The target is a MoaD/ThiS family protein from Euzebya.

Target sequence: MASTTVRLPGVLRPAIGGVREVSVNGTTVREAVEDLCRQHPTLTVRLFDEDGHLRRHVLCVHNGATTRLDDELALADGDELAILPAVSGG

Starting nanobody binder, numbered sequentially along the chain: EVQLVESGGGLVQPGGSLRLSCAASGRTDSILAMGWFRQAPGQEREFVALIEWGTDTADYSDSAKGRFTISRDNAKNTVYLQMNSLKPEDTGVYFCAAVAFDRAIRYYWGQGTQVTVSS

A model of the two together, with the target as the first chain:
Amino acid sequence: MASTTVRLPGVLRPAIGGVREVSVNGTTVREAVEDLCRQHPTLTVRLFDEDGHLRRHVLCVHNGATTRLDDELALADGDELAILPAVSGG
Amino acid sequence: EVQLVESGGGLVQPGGSLRLSCAASGRTDSILAMGWFRQAPGQEREFVALIEWGTDTADYSDSAKGRFTISRDNAKNTVYLQMNSLKPEDTGVYFCAAVAFDRAIRYYWGQGTQVTVSS
């Protein structure tokens, strides 16, 4: 079972009691973020839009490369995903 | 599917209080969290508060912190929003939301209840 560590930015940590990292399961970025939100449902409003899609403006770093959360990038066991603070993209 | 029914909106003076209620029915076993969003005329819908189903864990927007309190009654499948120290900028339609998981994250929405804060 593949597991990925998700690091949370400071602005999201209060929603889940100050937790900085969460271990999640998933074979893609989307699946990993869905697992994160199953474990911590309060994060959902920060990561998913009203239609249930990942928010396009949220960026993350996957193994050193910046990408968007809505990408269906594959994840391997032991990968790391760092969610970046939301930056308003007008 | 999940149906949400809000109540408790109204007209109130600045500094006043209101308590909103939202009862869930239908496939409520899929609900992970419930809460509230609001929308003022000409604005996008914005997050207000969300509470996890089954715990006391809640999250609030910056504008709600310290003034609003979200709570739940699992026996009634109901969430409440106690709004104190209301300001004119709190005026808007308040929508109950349920975050559910059934193979994917989904939101369910109520029809909305009007809150007007005005002298």
């Amino acid at each position: 079972m593949a597991s990925t560590t998700v690091r949370l930015p400071g602005v999201l940590r209060p929603a889940i009691g100050g937790v900085r990292e969460v271990s999640v399961n998933g074979t893609t970025v989307r699946e990993a973020v869905e697992d994160l939100c199953r474990q911590h449902p309060t994060l959902t409003v920060r990561l998913f839009d009203e239609d249930g899609h990942l928010r396009r403006h949220v960026l993350c770093v996957h193994n050193g490369a910046t990408t968007r959360l809505d990408d269906e990038l594959a994840l391997a066991d032991g990968d790391e995903l760092a969610i970046l603070p939301a930056v308003s993209g007008g | 599917e999940v149906q949400l029914v809000e109540s408790g909106g109204g007209l109130v003076q600045p500094g006043g209080s209101l308590r909103l209620s939202c009862a869930a029915s239908g496939r409520t076993d899929s609900i992970l969290a419930m809460g509230w969003f609001r929308q003022a005329p000409g604005q996008e819908r914005e997050f207000v508060a969300l509470i996890e189903w089954g715990t006391d864990t809640a999250d609030y927007s910056d504008s709600a912190k310290g003034r609003f309190t979200i709570s739940r009654d699992n026996a009634k499948n109901t969430v409440y929003l106690q709004m104190n120290s209301l300001k004119p900028e709190d005026t808007g339609v308040y929508f109950c939301a349920a975050v559910a998981f059934d193979r994917a994250i989904r939101y369910y929405w109520g029809q909305g209840t009007q809150v007007t804060v005005s002298s």

All structures and outcomes here are computed predictions rather than measurements, and real binding may differ.

Once L50I+T57R+Y107D is in place, the binder is predicted to hold the target far more loosely. In the starting design, binder L50 rests against target T42, and binder T57 grazes target A15 and T42. Binder Y107, in CDR3, lies against target T44, V45 and E50 and hydrogen-bonds to the backbone of T44 and F48. The variant cannot be placed reliably on the target. A short, negative aspartate near target E50 is a plausible cause, though any of the three replacements could contribute. The starting design remains the current lead.

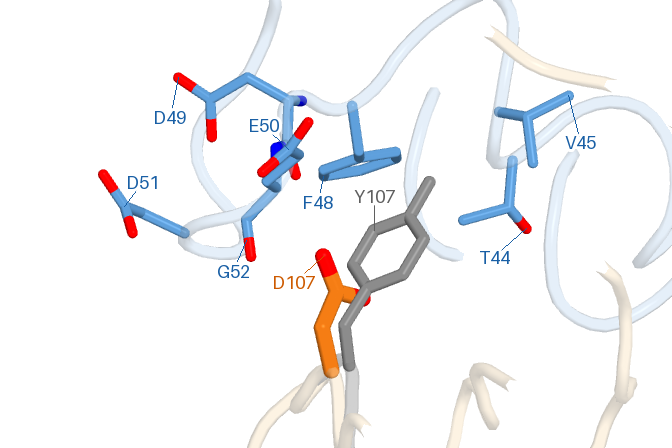
Y107D is laid onto the earlier design's pose near target T44, V45, F48 and E50, with the old side chain gray, the new one orange and target residues blue. The close-ups each come from a single predicted structure, whose polar contacts are dashed; the text goes by what most predictions agree on, which may be fewer bonds.

D56P+F101L on the binder: predicted binding is up against the current lead. Position 56, in CDR2, makes no lasting contact as either residue. In CDR3, F101 touches target R38, whereas L101 reaches both E34 and R38, a helical turn apart. Binder I105 gains contact with target T44 as binder Y107 stops packing there, and binder R45 loses its salt bridge to target E50. Leucine may fit this helix better, or proline may stiffen CDR2. Both replacements are carried forward.

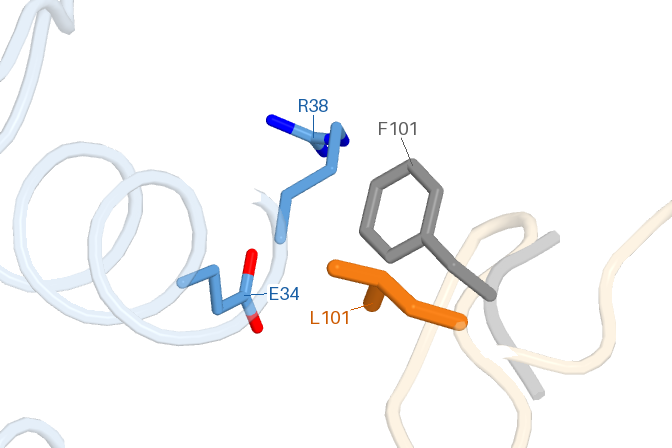
F101L is shown beside target E34 and R38.

When introduced into this binder, L50H+D59T is expected to impair binding severely. In the current lead's CDR2, L50 covers target T42 and V45, while D59 touches target A15 and T42 and forms a salt bridge with R46. Histidine makes a hydrophobic contact more polar, and threonine removes the negative charge. Either could explain why no dependable pose emerges, and neither is kept.

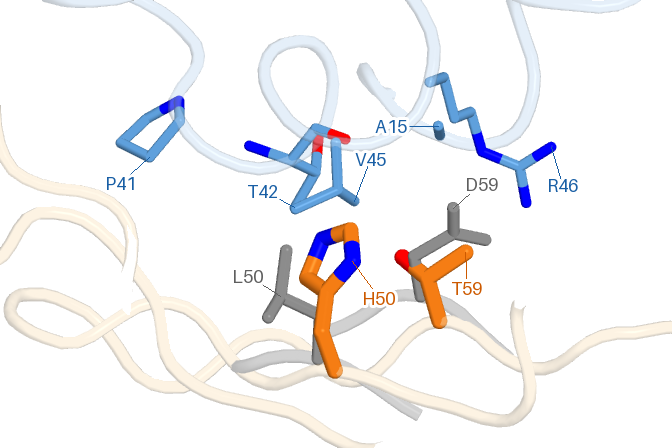
L50H+D59T is shown with target A15, T42, V45 and R46.

Once A58T is made, the binder is predicted to bind about as before. This CDR2 position only brushes target T42 with either side chain, so threonine probably has little to engage. The salt bridge between binder R45 and target E50 returns without a clear benefit, and the current lead stands.

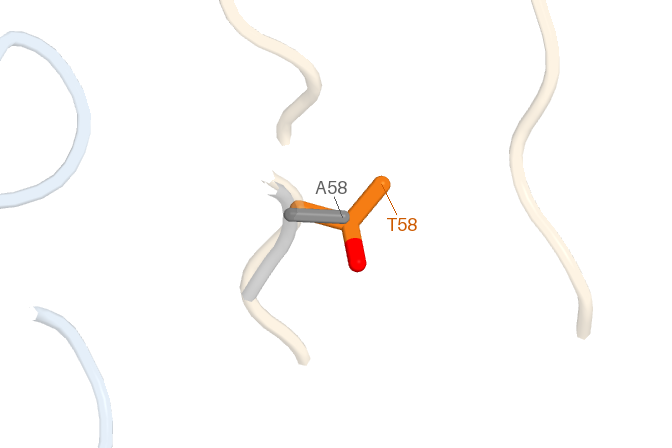
A58T is shown with no target residue close enough to draw.

D59E+I105F on the binder: modelled binding is down. E59 keeps the salt bridge to target R46 but leaves A15. In CDR3, I105 touches target T44 and F48, while the larger F105 spreads across target R30, V33, E34, C37, F48 and G52. Despite further gains elsewhere, binder V99, L101 and Y107 lose their respective contacts with target T44, E34 and V45. A larger footprint for one residue may come at its neighbours' expense. The pair is set aside.

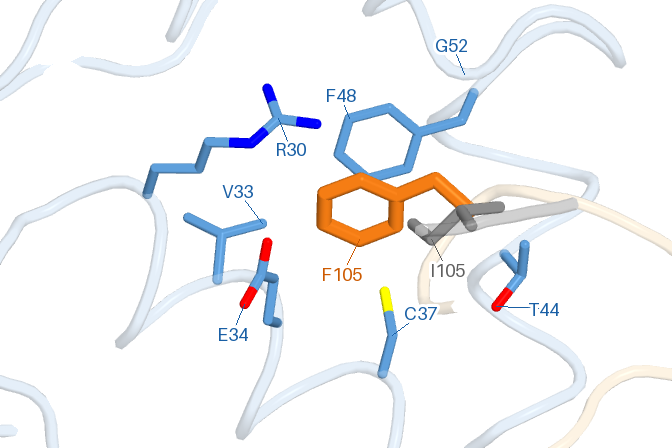
I105F is shown among target R30, V33, E34, C37, T44, F48 and G52.

Introducing I105T+Y107V sharply weakens predicted binding. In the current lead, I105 sits against target T44 and F48, and Y107 touches target V45, D49 and E50 while hydrogen-bonding to the F48 backbone. Both replacements shrink the side chain, and valine has no hydroxyl, so CDR3 probably loses much of its grip. The variant has no trustworthy pose and is dropped.

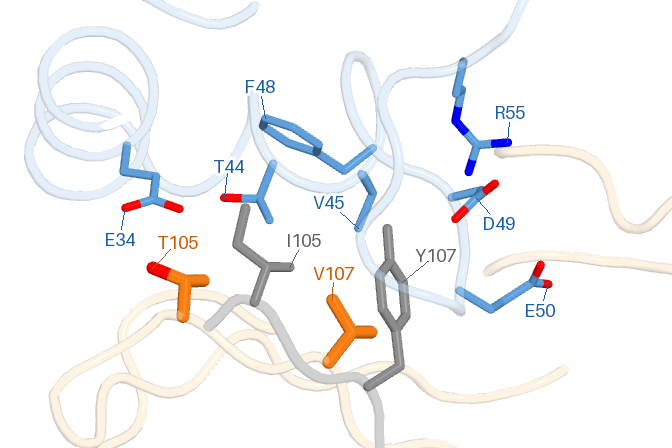
I105T+Y107V is shown with target T44, V45, F48, D49 and E50.

With E52H+D59S in place, the binder is expected to bind much more loosely. Binder E52, in CDR2, lies against target P41 and T42, where a histidine ring may fit poorly. Serine at binder 59, like the earlier threonine, cannot form the salt bridge to target R46. These remain inferences because the variant's placement is uncertain, and the current lead is unchanged.

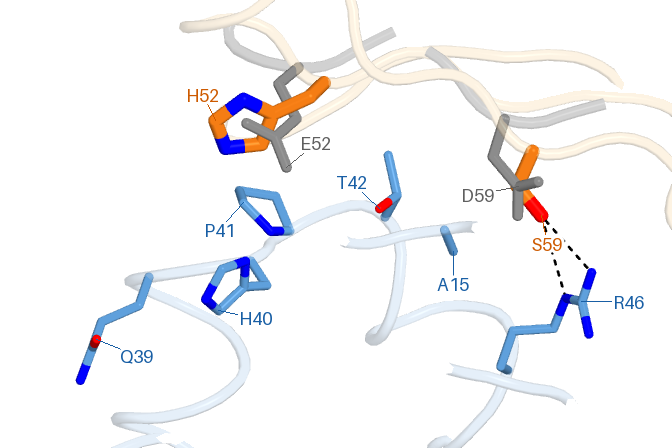
E52H+D59S is shown near target A15, P41, T42 and R46.

L50R+L101I+I105F on the binder: predicted binding is far down. Arginine brings a long, charged side chain to the spot where leucine covers target T42 and V45. Isoleucine changes the branching next to target E34 and R38, and phenylalanine again adds bulk near target T44 and F48. Without a reliable pose, contacts cannot say which matters most. None is retained.

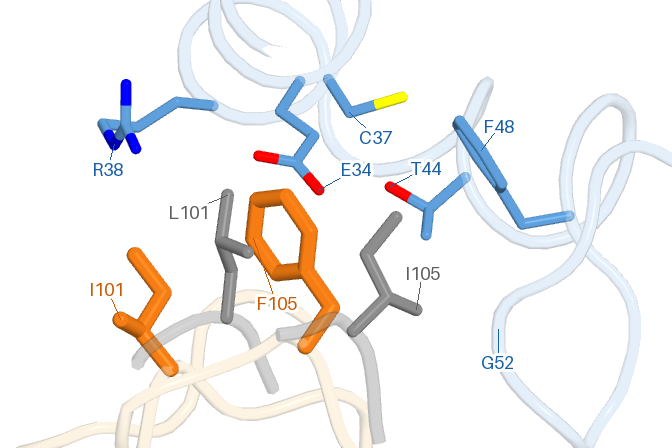
L101I and I105F are laid onto the earlier design's pose near target E34, R38, T44 and F48.

When introduced together, A33M+E52F+L101N greatly impairs modelled binding. Binder A33, in CDR1, just reaches target P41, which binder E52 also touches, so enlarging both may crowd that proline. Asparagine meanwhile puts a polar group where leucine leans on target E34 and R38. No convincing complex is found, and the current lead stays.

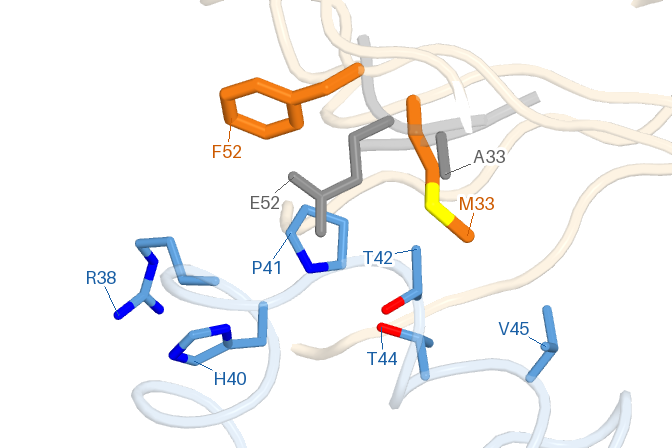
A33M and E52F are shown around target H40, P41 and T42.

Once M34I is made, the binder is predicted to bind more tightly. Neither side chain at this CDR1 position holds a contact with the target, but binder L32 gains target C37, binder A33 settles onto target P41, and binder I105 reaches target G52. Position 34 usually points into a nanobody's core, so the less flexible isoleucine may help by positioning its neighbours. M34I joins the current lead.

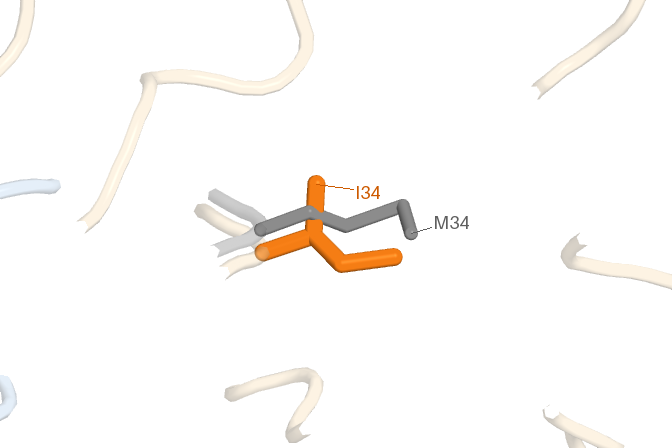
M34I is shown with no target residue near enough to include.

E52A+A58T on the binder: predicted binding is up. A52 keeps glutamate's contact with target P41 and gives up T42, while position 58 goes from no lasting contact to skimming target A15 and T42. The contacts alone do not explain the gain. A small, uncharged residue may be easier to bury beside target P41, especially as A58T alone changed little, but that comparison used an earlier lead. Both replacements are kept.

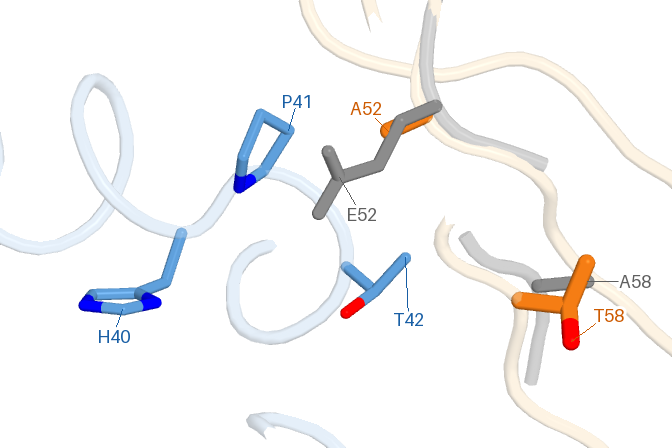
E52A+A58T is shown with target H40, P41 and T42.

Introducing T55G+A104T has little effect on expected binding. Position 55, in CDR2, has no lasting contact before or after. In CDR3, T104 comes just within reach of target R30 and E34, which alanine does not engage. Such glancing contact appears to add little, and the current lead is unchanged.

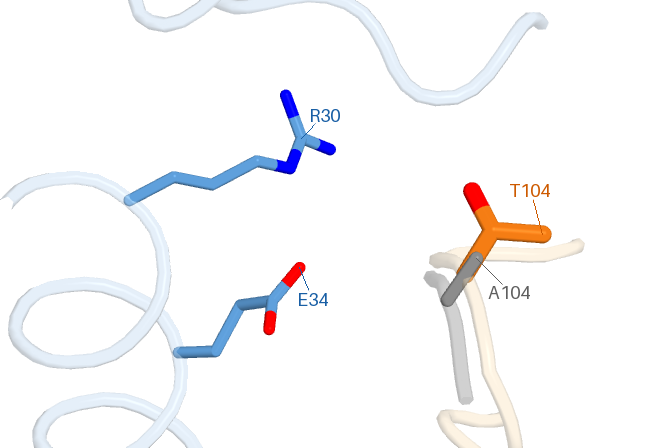
A104T is shown beside target R30 and E34.

With T55G+R103P+A104T in place, the binder is predicted to bind more tightly. G55 still makes no steady contact, T104 grazes target R30 and E34, and P103 only brushes target E34, as arginine did. However, binder I105 trades target T44 and G52 for packing and a backbone hydrogen bond with E34. Binder T57 also settles against target T42, while binder Y60 loses a backbone hydrogen bond to target R46.

Only R103P separates this variant from the previous one, so it makes the difference in this setting. Proline restricts the backbone and may hold CDR3 in a shape that suits the target helix. All three replacements enter the current lead.

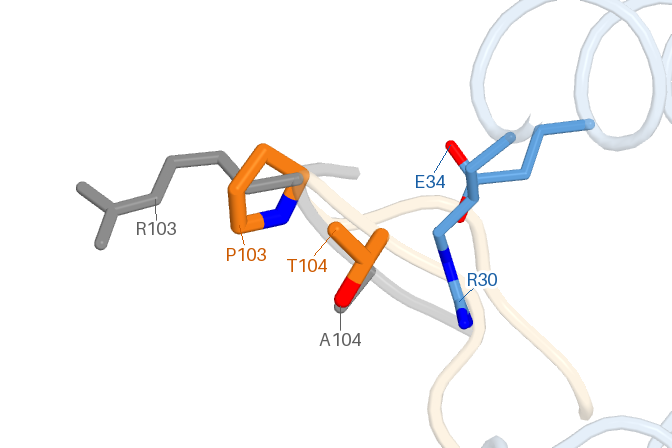
R103P and A104T are shown beside target R30 and E34.

L50W+Y107F on the binder: computed binding is far down. W50 retains leucine's contacts with target T42 and V45 and adds a hydrogen bond to T44. F107 still touches target D49 and E50, but loses tyrosine's packing against V45 and F48 and its hydrogen bonds to the F48 backbone and R55. The bond from binder I105 to target E34 also disappears. This suggests that the tyrosine hydroxyl matters, although tryptophan's bulk could also shift the interface. Neither is kept.

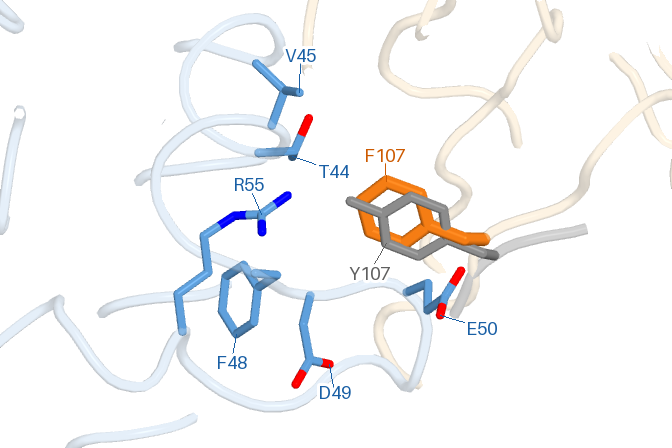
Y107F is shown with target V45, F48, D49, E50 and R55.

When introduced into this binder, A33L+Y107M is predicted to impair binding heavily. Leucine may be too large where alanine meets target P41. Methionine lacks both the ring that lies along target V45, F48, D49 and E50 and the hydroxyl available for hydrogen bonding. The variant cannot be positioned with confidence and is set aside.

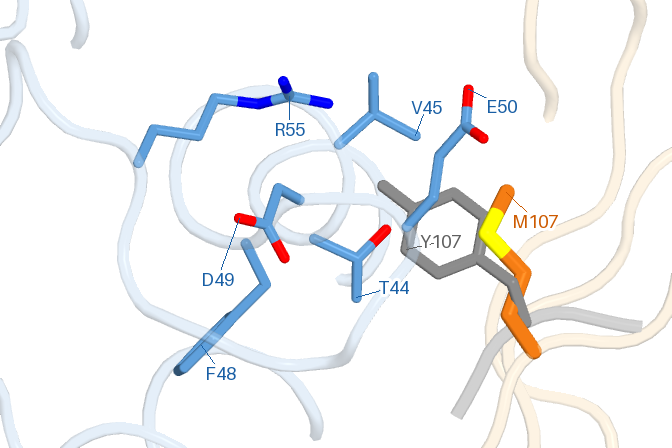
Y107M is laid onto the earlier design's pose near target V45, F48, E50 and R55.

Once T104S+I105W+Y107N is made, the binder is expected to bind far more loosely. Binder T104 only skims target R30 and E34, so the other replacements seem likelier causes. Tryptophan may overfill isoleucine's place against target E34 and F48, and asparagine is probably too short to reproduce tyrosine's bonds to target F48 and R55. No reliable pose is available to check this, and the current lead stands.

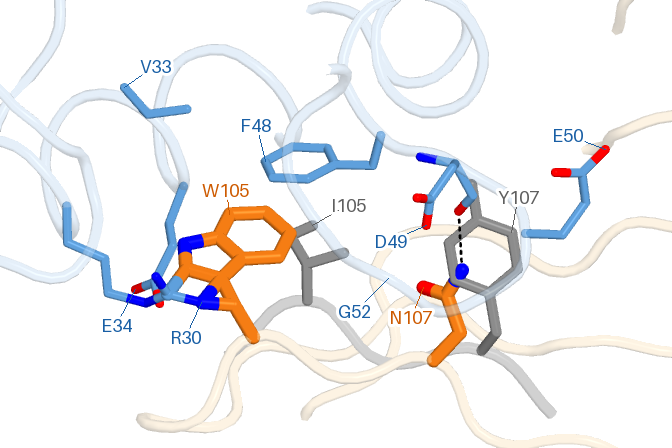
I105W and Y107N are shown among target R30, E34, F48, D49 and E50.

L32Y+I105L+Y107N on the binder: predicted binding is sharply down. In CDR1, L32 nestles against target C37, R38 and T44, where tyrosine would need more room. Leucine at 105 reshapes the side chain facing target E34 and F48, and the Y107 ring is again missing. With the pose uncertain and the replacements combined, no one of them can be blamed. None is carried forward.

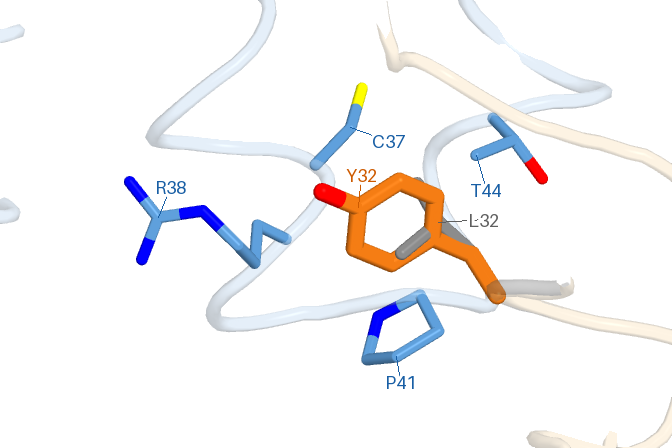
L32Y is laid onto the earlier design's pose beside target C37, R38, P41 and T44.

Introducing T28I+T57A leaves modelled binding about the same. Position 28, in CDR1, has no lasting contact with either side chain. Shortening binder T57 reduces its packing against target T42 to a light touch, which suggests that this contact contributes little. The current lead is retained.

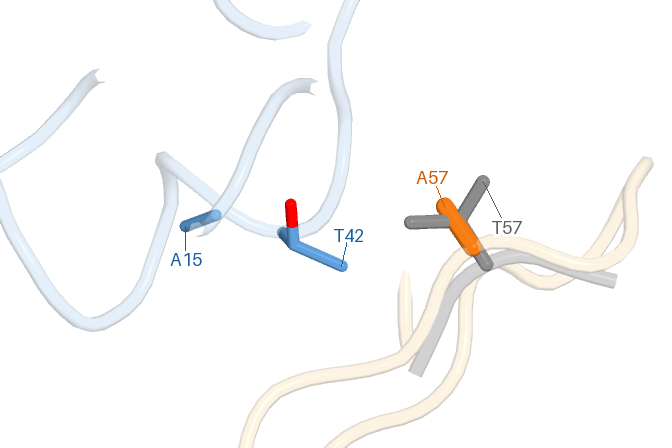
T57A is shown with target A15 and T42.

The best design overall carries M34I+E52A+T55G+D56P+A58T+F101L+R103P+A104T. It has a confidently modelled interface and is predicted to bind far better than the starting nanobody.

Final sequence: EVQLVESGGGLVQPGGSLRLSCAASGRTDSILAIGWFRQAPGQEREFVALIAWGGPTTDYSDSAKGRFTISRDNAKNTVYLQMNSLKPEDTGVYFCAAVALDPTIRYYWGQGTQVTVSS

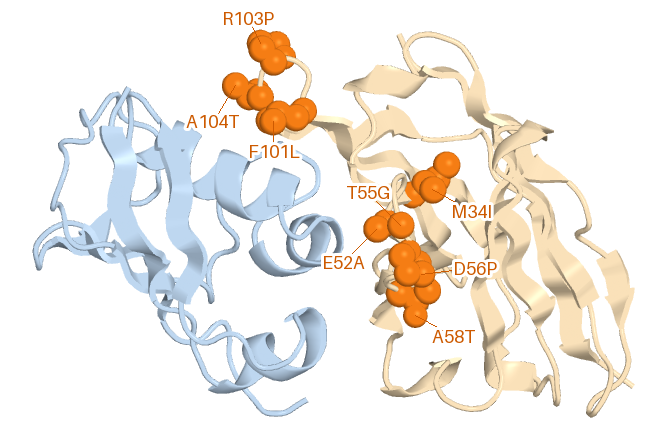
The whole final complex is shown with the target pale blue, the binder pale orange and the side chains that differ from the start as orange spheres.

Against this target, the predictions favor tyrosine at binder 107, lying along the target's F48 to E50 loop and hydrogen-bonding to the F48 backbone and R55. They favor medium-sized aliphatic residues against the helices: binder L32 at target C37, R38 and T44, binder L50 at target T42 and V45, and binder L101 and I105 at target E34. Alanines at binder 33 and 52 suit target P41, and aspartate at binder 59 pairs with target R46. The framework, never varied here, adds F37 and F47 against target V45, and R45 and W109 at target E50. Behind these contacts, binder I34 and P103 appear to help by shaping the loops.

The predictions disfavor variants that replace binder Y107 or L50, remove the charge at 59, or add bulk at 33, 52 or 105, although each of those replacements came with others. On the whole, they favor preserving the central contacts and adjusting the loops that present them.